Side-chain choices in a minibinder for a CheW-like protein

A small helical binder has to make up for the water it strips from a surface that mixes oily side chains, charges and exposed backbone. Which side chains do that best? The surface here belongs to a CheW-like domain-containing protein from Fluviispira, and the binder is 64 residues long. Every structure and binding effect below is computed, not measured.

Target sequence, possibly one domain of the protein: MNNINKLFSNQNTSLTNLKIQSEVATIEYCTLVKLSINNMHYALDIKHVHEIVDAIEIAPYPEKIKNHLGIINIRGKILPVIEIEECKNKKKKDKEKIVAIAFSNNNLFTLKCDKVQKYLYEKNALVPGQIINLNNVPTYFLDEEEFNTLMRSLI

Starting binder: GMTLEEAKKELKKEFEEEKERARKQGLDPEENKKQLLFAVFLRVARREGDIELIKKAYIEILNQ

This is the structural model for those sequences.
């Protein structure tokens, strides 16, 4: 009996140390890129953003295609430019951006955005498909599945 | 499968829950209805799998 009690006493010290370590765990952050498009706001992890360029000449298709603004050349790649929400009364805005997004290496999408901003956000508070509050602006968090659903909804 | 009227009912139910979630985050649901309803549309469309049905229901709710 006495040797067992000694073992439990040593285990209690070890368990106390483990408890202390878990209580000071570091909060993990990620950088979100917020895309503003016709008063709608979306966010994704910056690791999926391959390029942000100023909106410049977009070559139109010969025929109008829904949600497609045309094509752009980004460093030799010919990519379609997608407009998530069509707005019929839009004025051309200075400082519009085209954001190149890929969740996998084989599918690169480009979106025209009215504004692009970056935020640090607590990683554990992110829930795909739910609204998050970024500086009092409701923002839809996109992972790969939510982004794919968004793209499919445009067809 | 789900009917158009069932899809509209599901979207309306989810929208009420989304408004409450927005309130808990300090967002005003009445100032942000379009963003919240769109979020609900995408979530339900992903869950149900029939994007065209849920999109039609969403559009009809917007036009009411």
């Amino acid at each position: 009996m006495n040797n067992i009690n000694k073992l439990f006493s040593n285990q209690n010290t070890s368990l106390t140390n483990l408890k202390i370590q878990s209580e000071v765990a570091t909060i993990e952050y990620c950088t979100l890129v917020k895309l503003s498009i016709n008063n709608m706001h979306y966010a994704l992890d910056i690791k999926h953003v391959h390029e942000i360029v100023d909106a410049i000449e977009i070559a139109p298709y010969p025929e109008k295609i829904k949600n497609h603004l045309g094509i752009i050349n980004i460093r030799g790649k010919i990519l379609p430019v997608i407009e998530i929400e069509e707005c019929k009364n839009k004025k051309k805005k200075d400082k519009e951006k085209i954001v190149a997004i890929a969740f996998s290496n084989n599918n690169l999408f480009t979106l025209k955005c009215d504004k692009v901003q970056k935020y640090l956000y607590e990683k554990n508070a992110l829930v795909p498909g739910q609204i998050i509050n970024l500086n009092n602006v409701p923002t839809y968090f996109l992972d790969e599945e939510e982004f794919n659903t968004l793209m499919r909804s445009l067809i | 499968g789900m009917t158009l009227e069932e899809a509209k009912k599901e979207l309306k139910k989810e929208f009420e829950e989304e408004k409450e979630r927005a309130r808990k985050q300090g967002l005003d649901p009445e100032e942000n209805k379009k963003q919240l309803l769109f979020a609900v549309f995408l979530r339900v469309a992903r869950r149900e799998g029939d994007i065209e049905l849920i999109k039609k229901a969403y559009i009809e709710i917007l036009n009411q």

Each mutant makes one replacement in the incumbent, the best binder so far, and is compared with it.

Binder I51, in helix 3, rests against target R152 and S153. What does I51F do?

Result: The mutant ranks lower and is set aside. The model cannot place it with confidence, so its contacts offer no explanation. A rigid ring may simply fit less well than isoleucine.

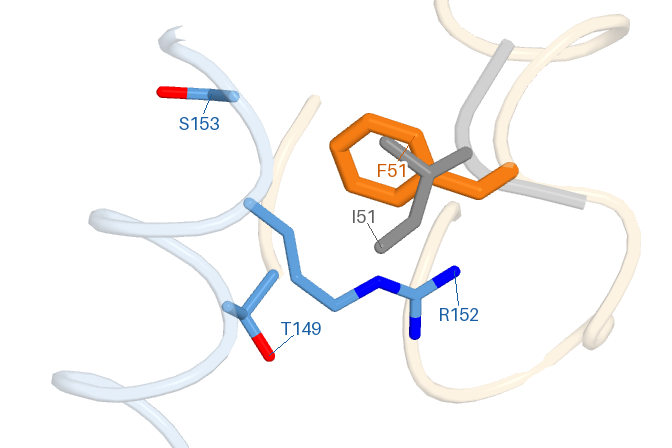
I51F beside target T149, R152 and S153, with the old side chain gray, the new one orange and target residues blue. Each close-up shows one of several predicted models, with close polar atoms joined by dashes; the text goes by what most predictions agree on, which may be fewer bonds.

In binder helix 2, N32 touches target P138. How does N32F compare?

Result: It outperforms in silico and becomes the incumbent. The ring keeps the P138 contact, and aromatic faces often suit proline. However, the interface also shifts: binder L27 reaches target V137, binder F38 reaches target E86, and binder K34 loses target M40 and E85. The benefit cannot be assigned to the ring's own packing.

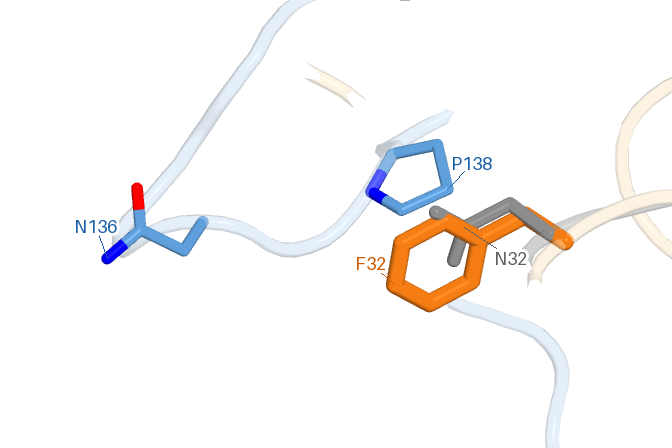
N32F with target N136 and P138.

Binder L27, in the loop after helix 1, lies against target N133, N136, V137 and P138. What follows from L27F?

Result: The ranking is essentially unchanged, and leucine stays. Phenylalanine covers the same residues, while binder Q25 loses its hydrogen bonds with target N133, perhaps offsetting any gain from the larger side chain.

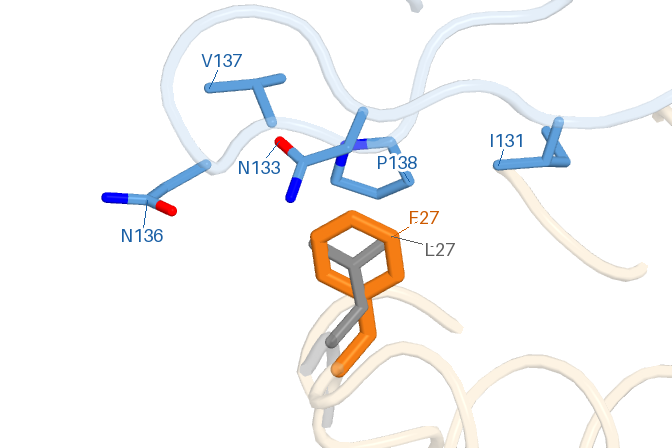
L27F with target I131, N133, N136, V137 and P138.

Binder K55, in helix 3, hydrogen-bonds to the backbone of target S153 and sits near another positive charge, target K66. How does K55M fare?

Result: It is much less likely to bind, by the model, and is dropped. Methionine touches S153 but cannot donate the hydrogen bond. That bond appears to be worth more than relief from charge repulsion, though contacts elsewhere also change.

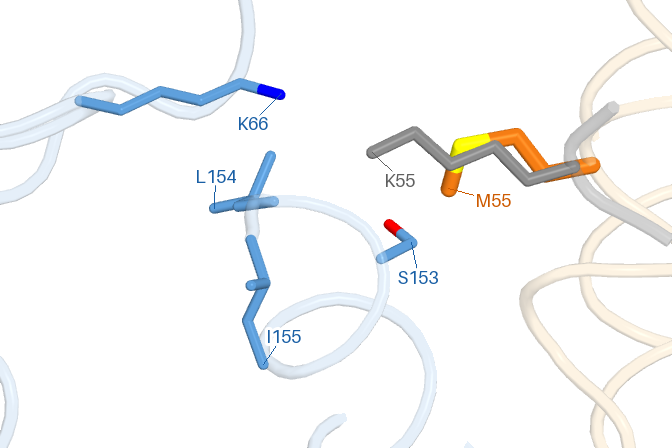
K55M with target K66, S153, L154 and I155.

In the incumbent, Q35 of helix 2 hydrogen-bonds to the backbone of target N39 and touches target M40 and C87. What is the effect of Q35T?

Result: The replacement is predicted to be damaging, so glutamine remains. Threonine contacts target M40 and P138 without making the backbone bond, probably because it is too short.

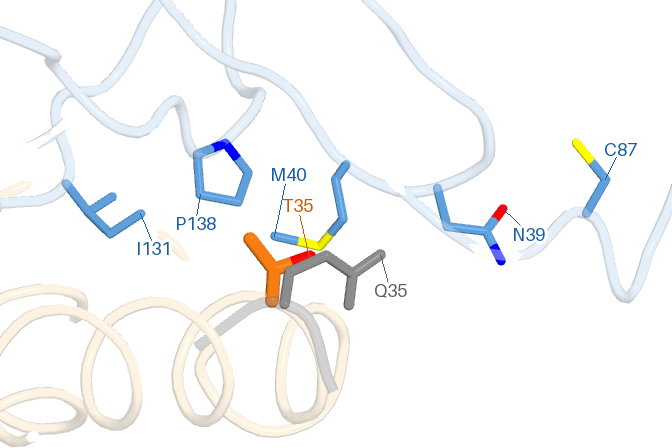
Q35T with target N39, M40, C87, I131 and P138.

Binder Y58, in helix 3, hydrogen-bonds to target E86. Where does Y58T rank?

Result: Lower, and tyrosine is retained. Threonine has no lasting contact with the target, and binder F38 also loses E86. Both side chains carry a hydroxyl, but presumably only tyrosine holds it out far enough.

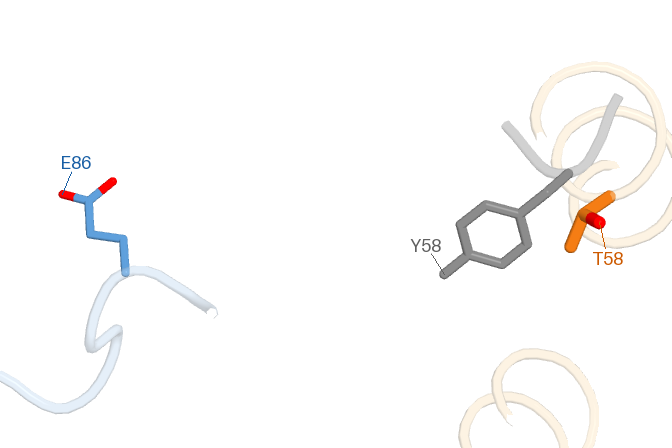
Y58T with target E86.

Binder L42, in helix 2, nestles against target Y140, T149 and L150. What happens with L42M?

Result: The mutant ranks higher and takes over as incumbent. Methionine keeps those partners and adds target E146. Its longer, unbranched chain may follow this largely nonpolar surface more closely. Meanwhile binder K34 regains target M40, and binder Q35 switches its backbone bond from target N39 to H41.

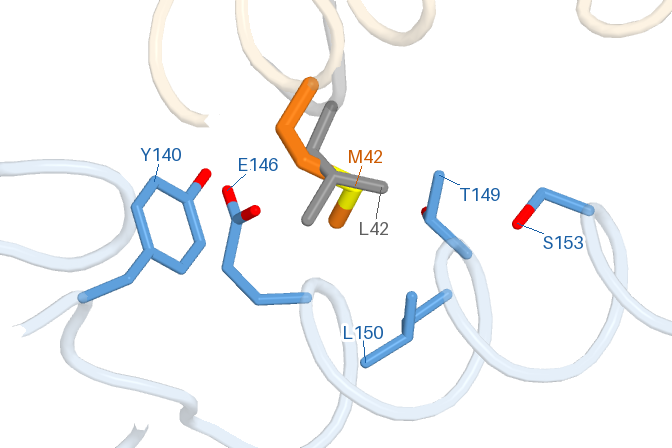
L42M with target Y140, E146, T149, L150 and S153.

With M42 in place, binder F32 still touches target P138. What does the reversal F32N do?

Result: It is predicted to be advantageous and is kept, leaving an incumbent that differs from the start only by L42M. Asparagine also touches P138, and the contacts do not explain the gain. The preference at position 32 seems to depend on the rest of the binder.

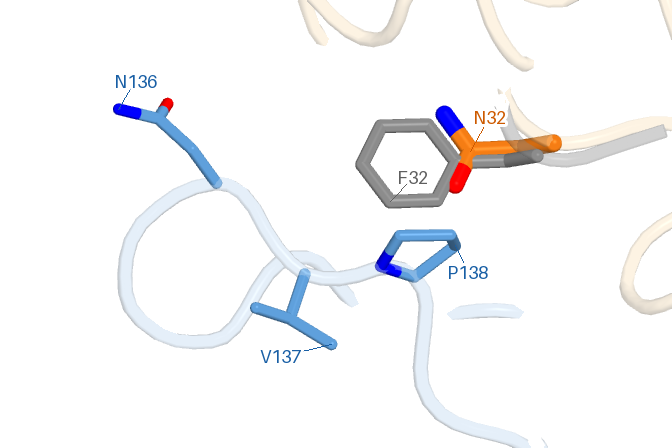
F32N with target N136, V137 and P138.

Binder I51 still lies against target R152 and S153. How does I51D perform?

Result: It underperforms in silico, and isoleucine stays. Aspartate forms a salt bridge with R152 but gives up the packing. An exposed ion pair may barely repay the cost of shedding water. Together with I51F, this suggests that a medium-sized aliphatic group suits the spot.

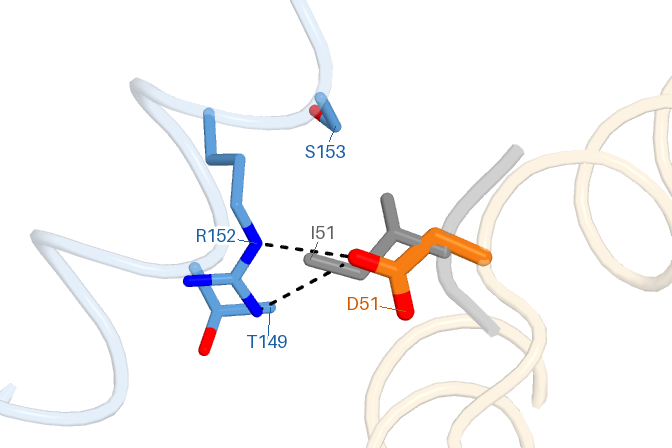
I51D with target T149, R152 and S153.

Binder L36, in helix 2, only grazes target I131. What comes of L36V?

Result: The replacement is predicted to be tolerated, with no clear gain, and is not adopted. Valine settles against I131 while binder Q35 loses touch with it, which may amount to an even trade.

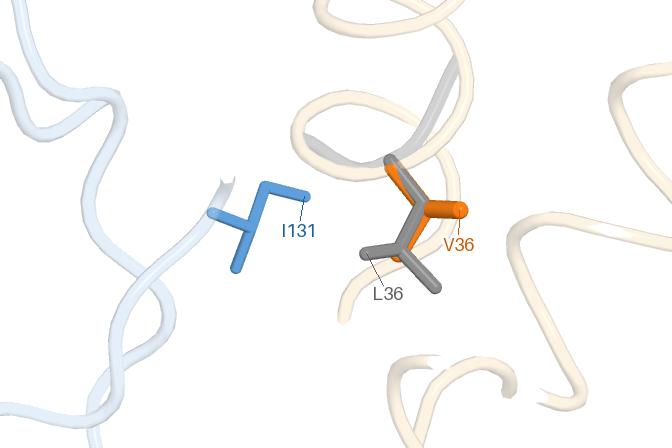
L36V with target I131.

Binder R43, in helix 2, makes only glancing contact with target G129 and Y140. How does R43W rank?

Result: Far lower, so arginine is kept. Tryptophan merely brushes Y140, and such slight contacts do not account for the drop. In the starting design arginine hydrogen-bonds to the G129 backbone, so its reach or charge may matter.

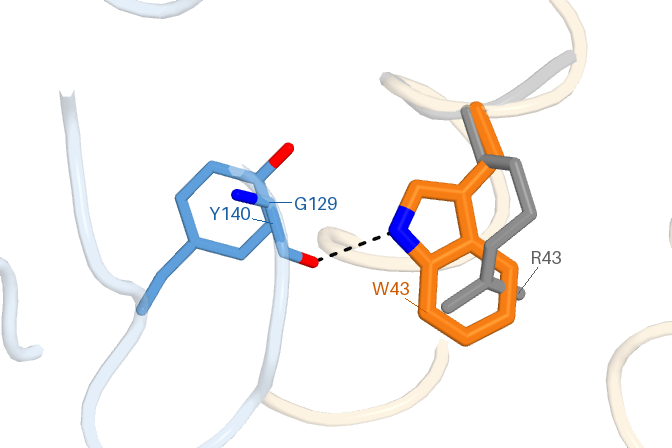
R43W with target G129 and Y140.

Binder E18, in helix 1, sits at the fringe of target I131. What does E18M do to the prediction?

Result: It is expected to hurt and is discarded. Methionine's contact with I131 is just as marginal, leaving the cause unclear. It may expose a nonpolar group without burying anything in return.

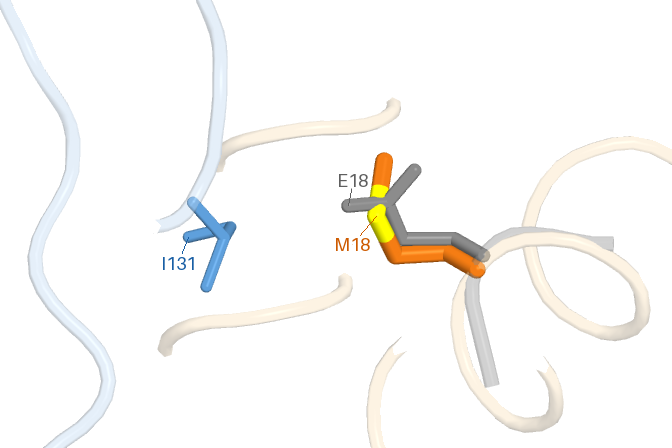
E18M with target I131.

Binder K34, in helix 2, lies along target M40 and forms a salt bridge with target E85. How does K34L compare?

Result: The mutant underperforms by a wide margin in silico and is rejected. Leucine loses the salt bridge and hardly reaches M40. Lysine probably does two jobs, packing with its hydrocarbon stem and pairing with its charged tip.

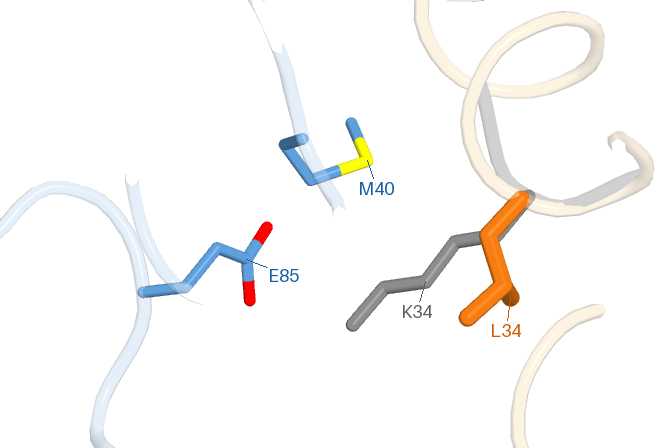
K34L with target M40 and E85.

The same lysine still contacts target M40 and E85. What about K34H?

Result: This replacement is also predicted to be severely damaging, and lysine remains. Histidine only skims M40 and makes no salt bridge, while binder Q25 loses bonds to target I131 and N133, and binder L27 loses N133. Being shorter and mostly uncharged, histidine seems to share leucine's shortcomings.

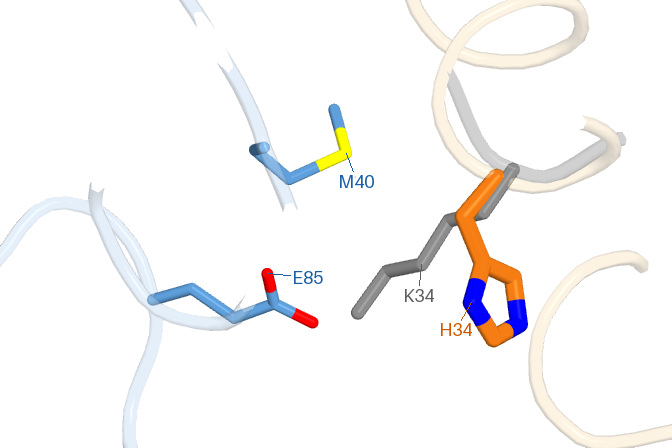
K34H with target M40 and E85.

In the present incumbent, loop residue L27 touches target N133, N136 and P138. What does L27F do in this setting?

Result: The mutant is more likely to bind, by the model, and becomes the incumbent. The ring adds target V137, although binder Q25 loses its backbone bond to N133. In the earlier, neutral test, with F32 and L42 present, leucine already reached V137. That may be why the extra surface pays only now.

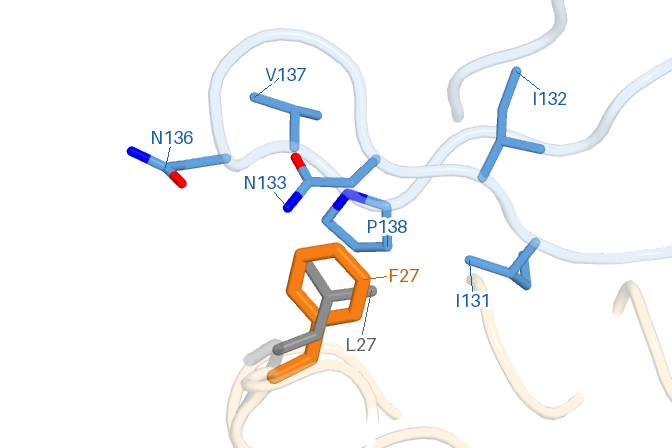
L27F with target I131, I132, N133, N136, V137 and P138.

Binder R46, in helix 2, forms salt bridges with target E145 and E146 and leans on target E146 and T149. What is the outcome of R46Y?

Result: It ranks lower and is not kept. Tyrosine touches and hydrogen-bonds to E145 but loses E146 and T149. A neutral hydroxyl is probably a poorer match for two carboxylates than arginine's positive charge.

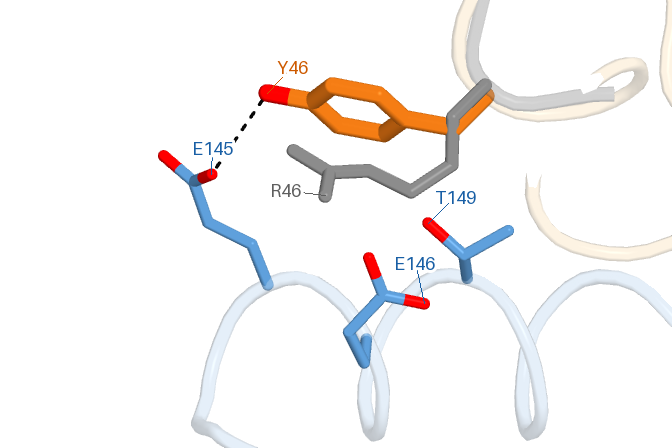
R46Y with target E145, E146 and T149.

The best design overall carries L27F and L42M. It ranks far higher than the start, and its interface is predicted with confidence.

Final binder: GMTLEEAKKELKKEFEEEKERARKQGFDPEENKKQLLFAVFMRVARREGDIELIKKAYIEILNQ

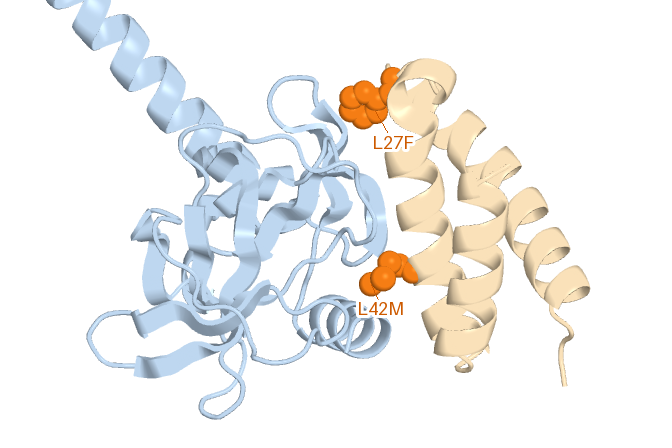
The final complex, with the target pale blue, the binder pale orange and side chains that differ from the start as orange spheres.

What does this target want from a binder? The predictions favor a nonpolar center, with binder F38, A39 and M42 covering target M40, Y42, I131, Y140 and L150, although only position 42 of these was varied. They favor aliphatic I51 against target R152 and S153, and aromatic F27 against target V137 and P138, at least alongside N32 and M42.

Around that center, they favor long polar side chains: binder K34 for target E85, R46 for target E145 and E146, and Q35 and K55 for the backbone of target H41 and S153. Binder E18, R43 and Y58 are also better retained than replaced as tried, while position 36 tolerates valine. The predictions argue against removing those positive charges, shortening hydrogen-bond donors, trading packing at position 51 for a salt bridge, or adding nonpolar groups that scarcely reach the target.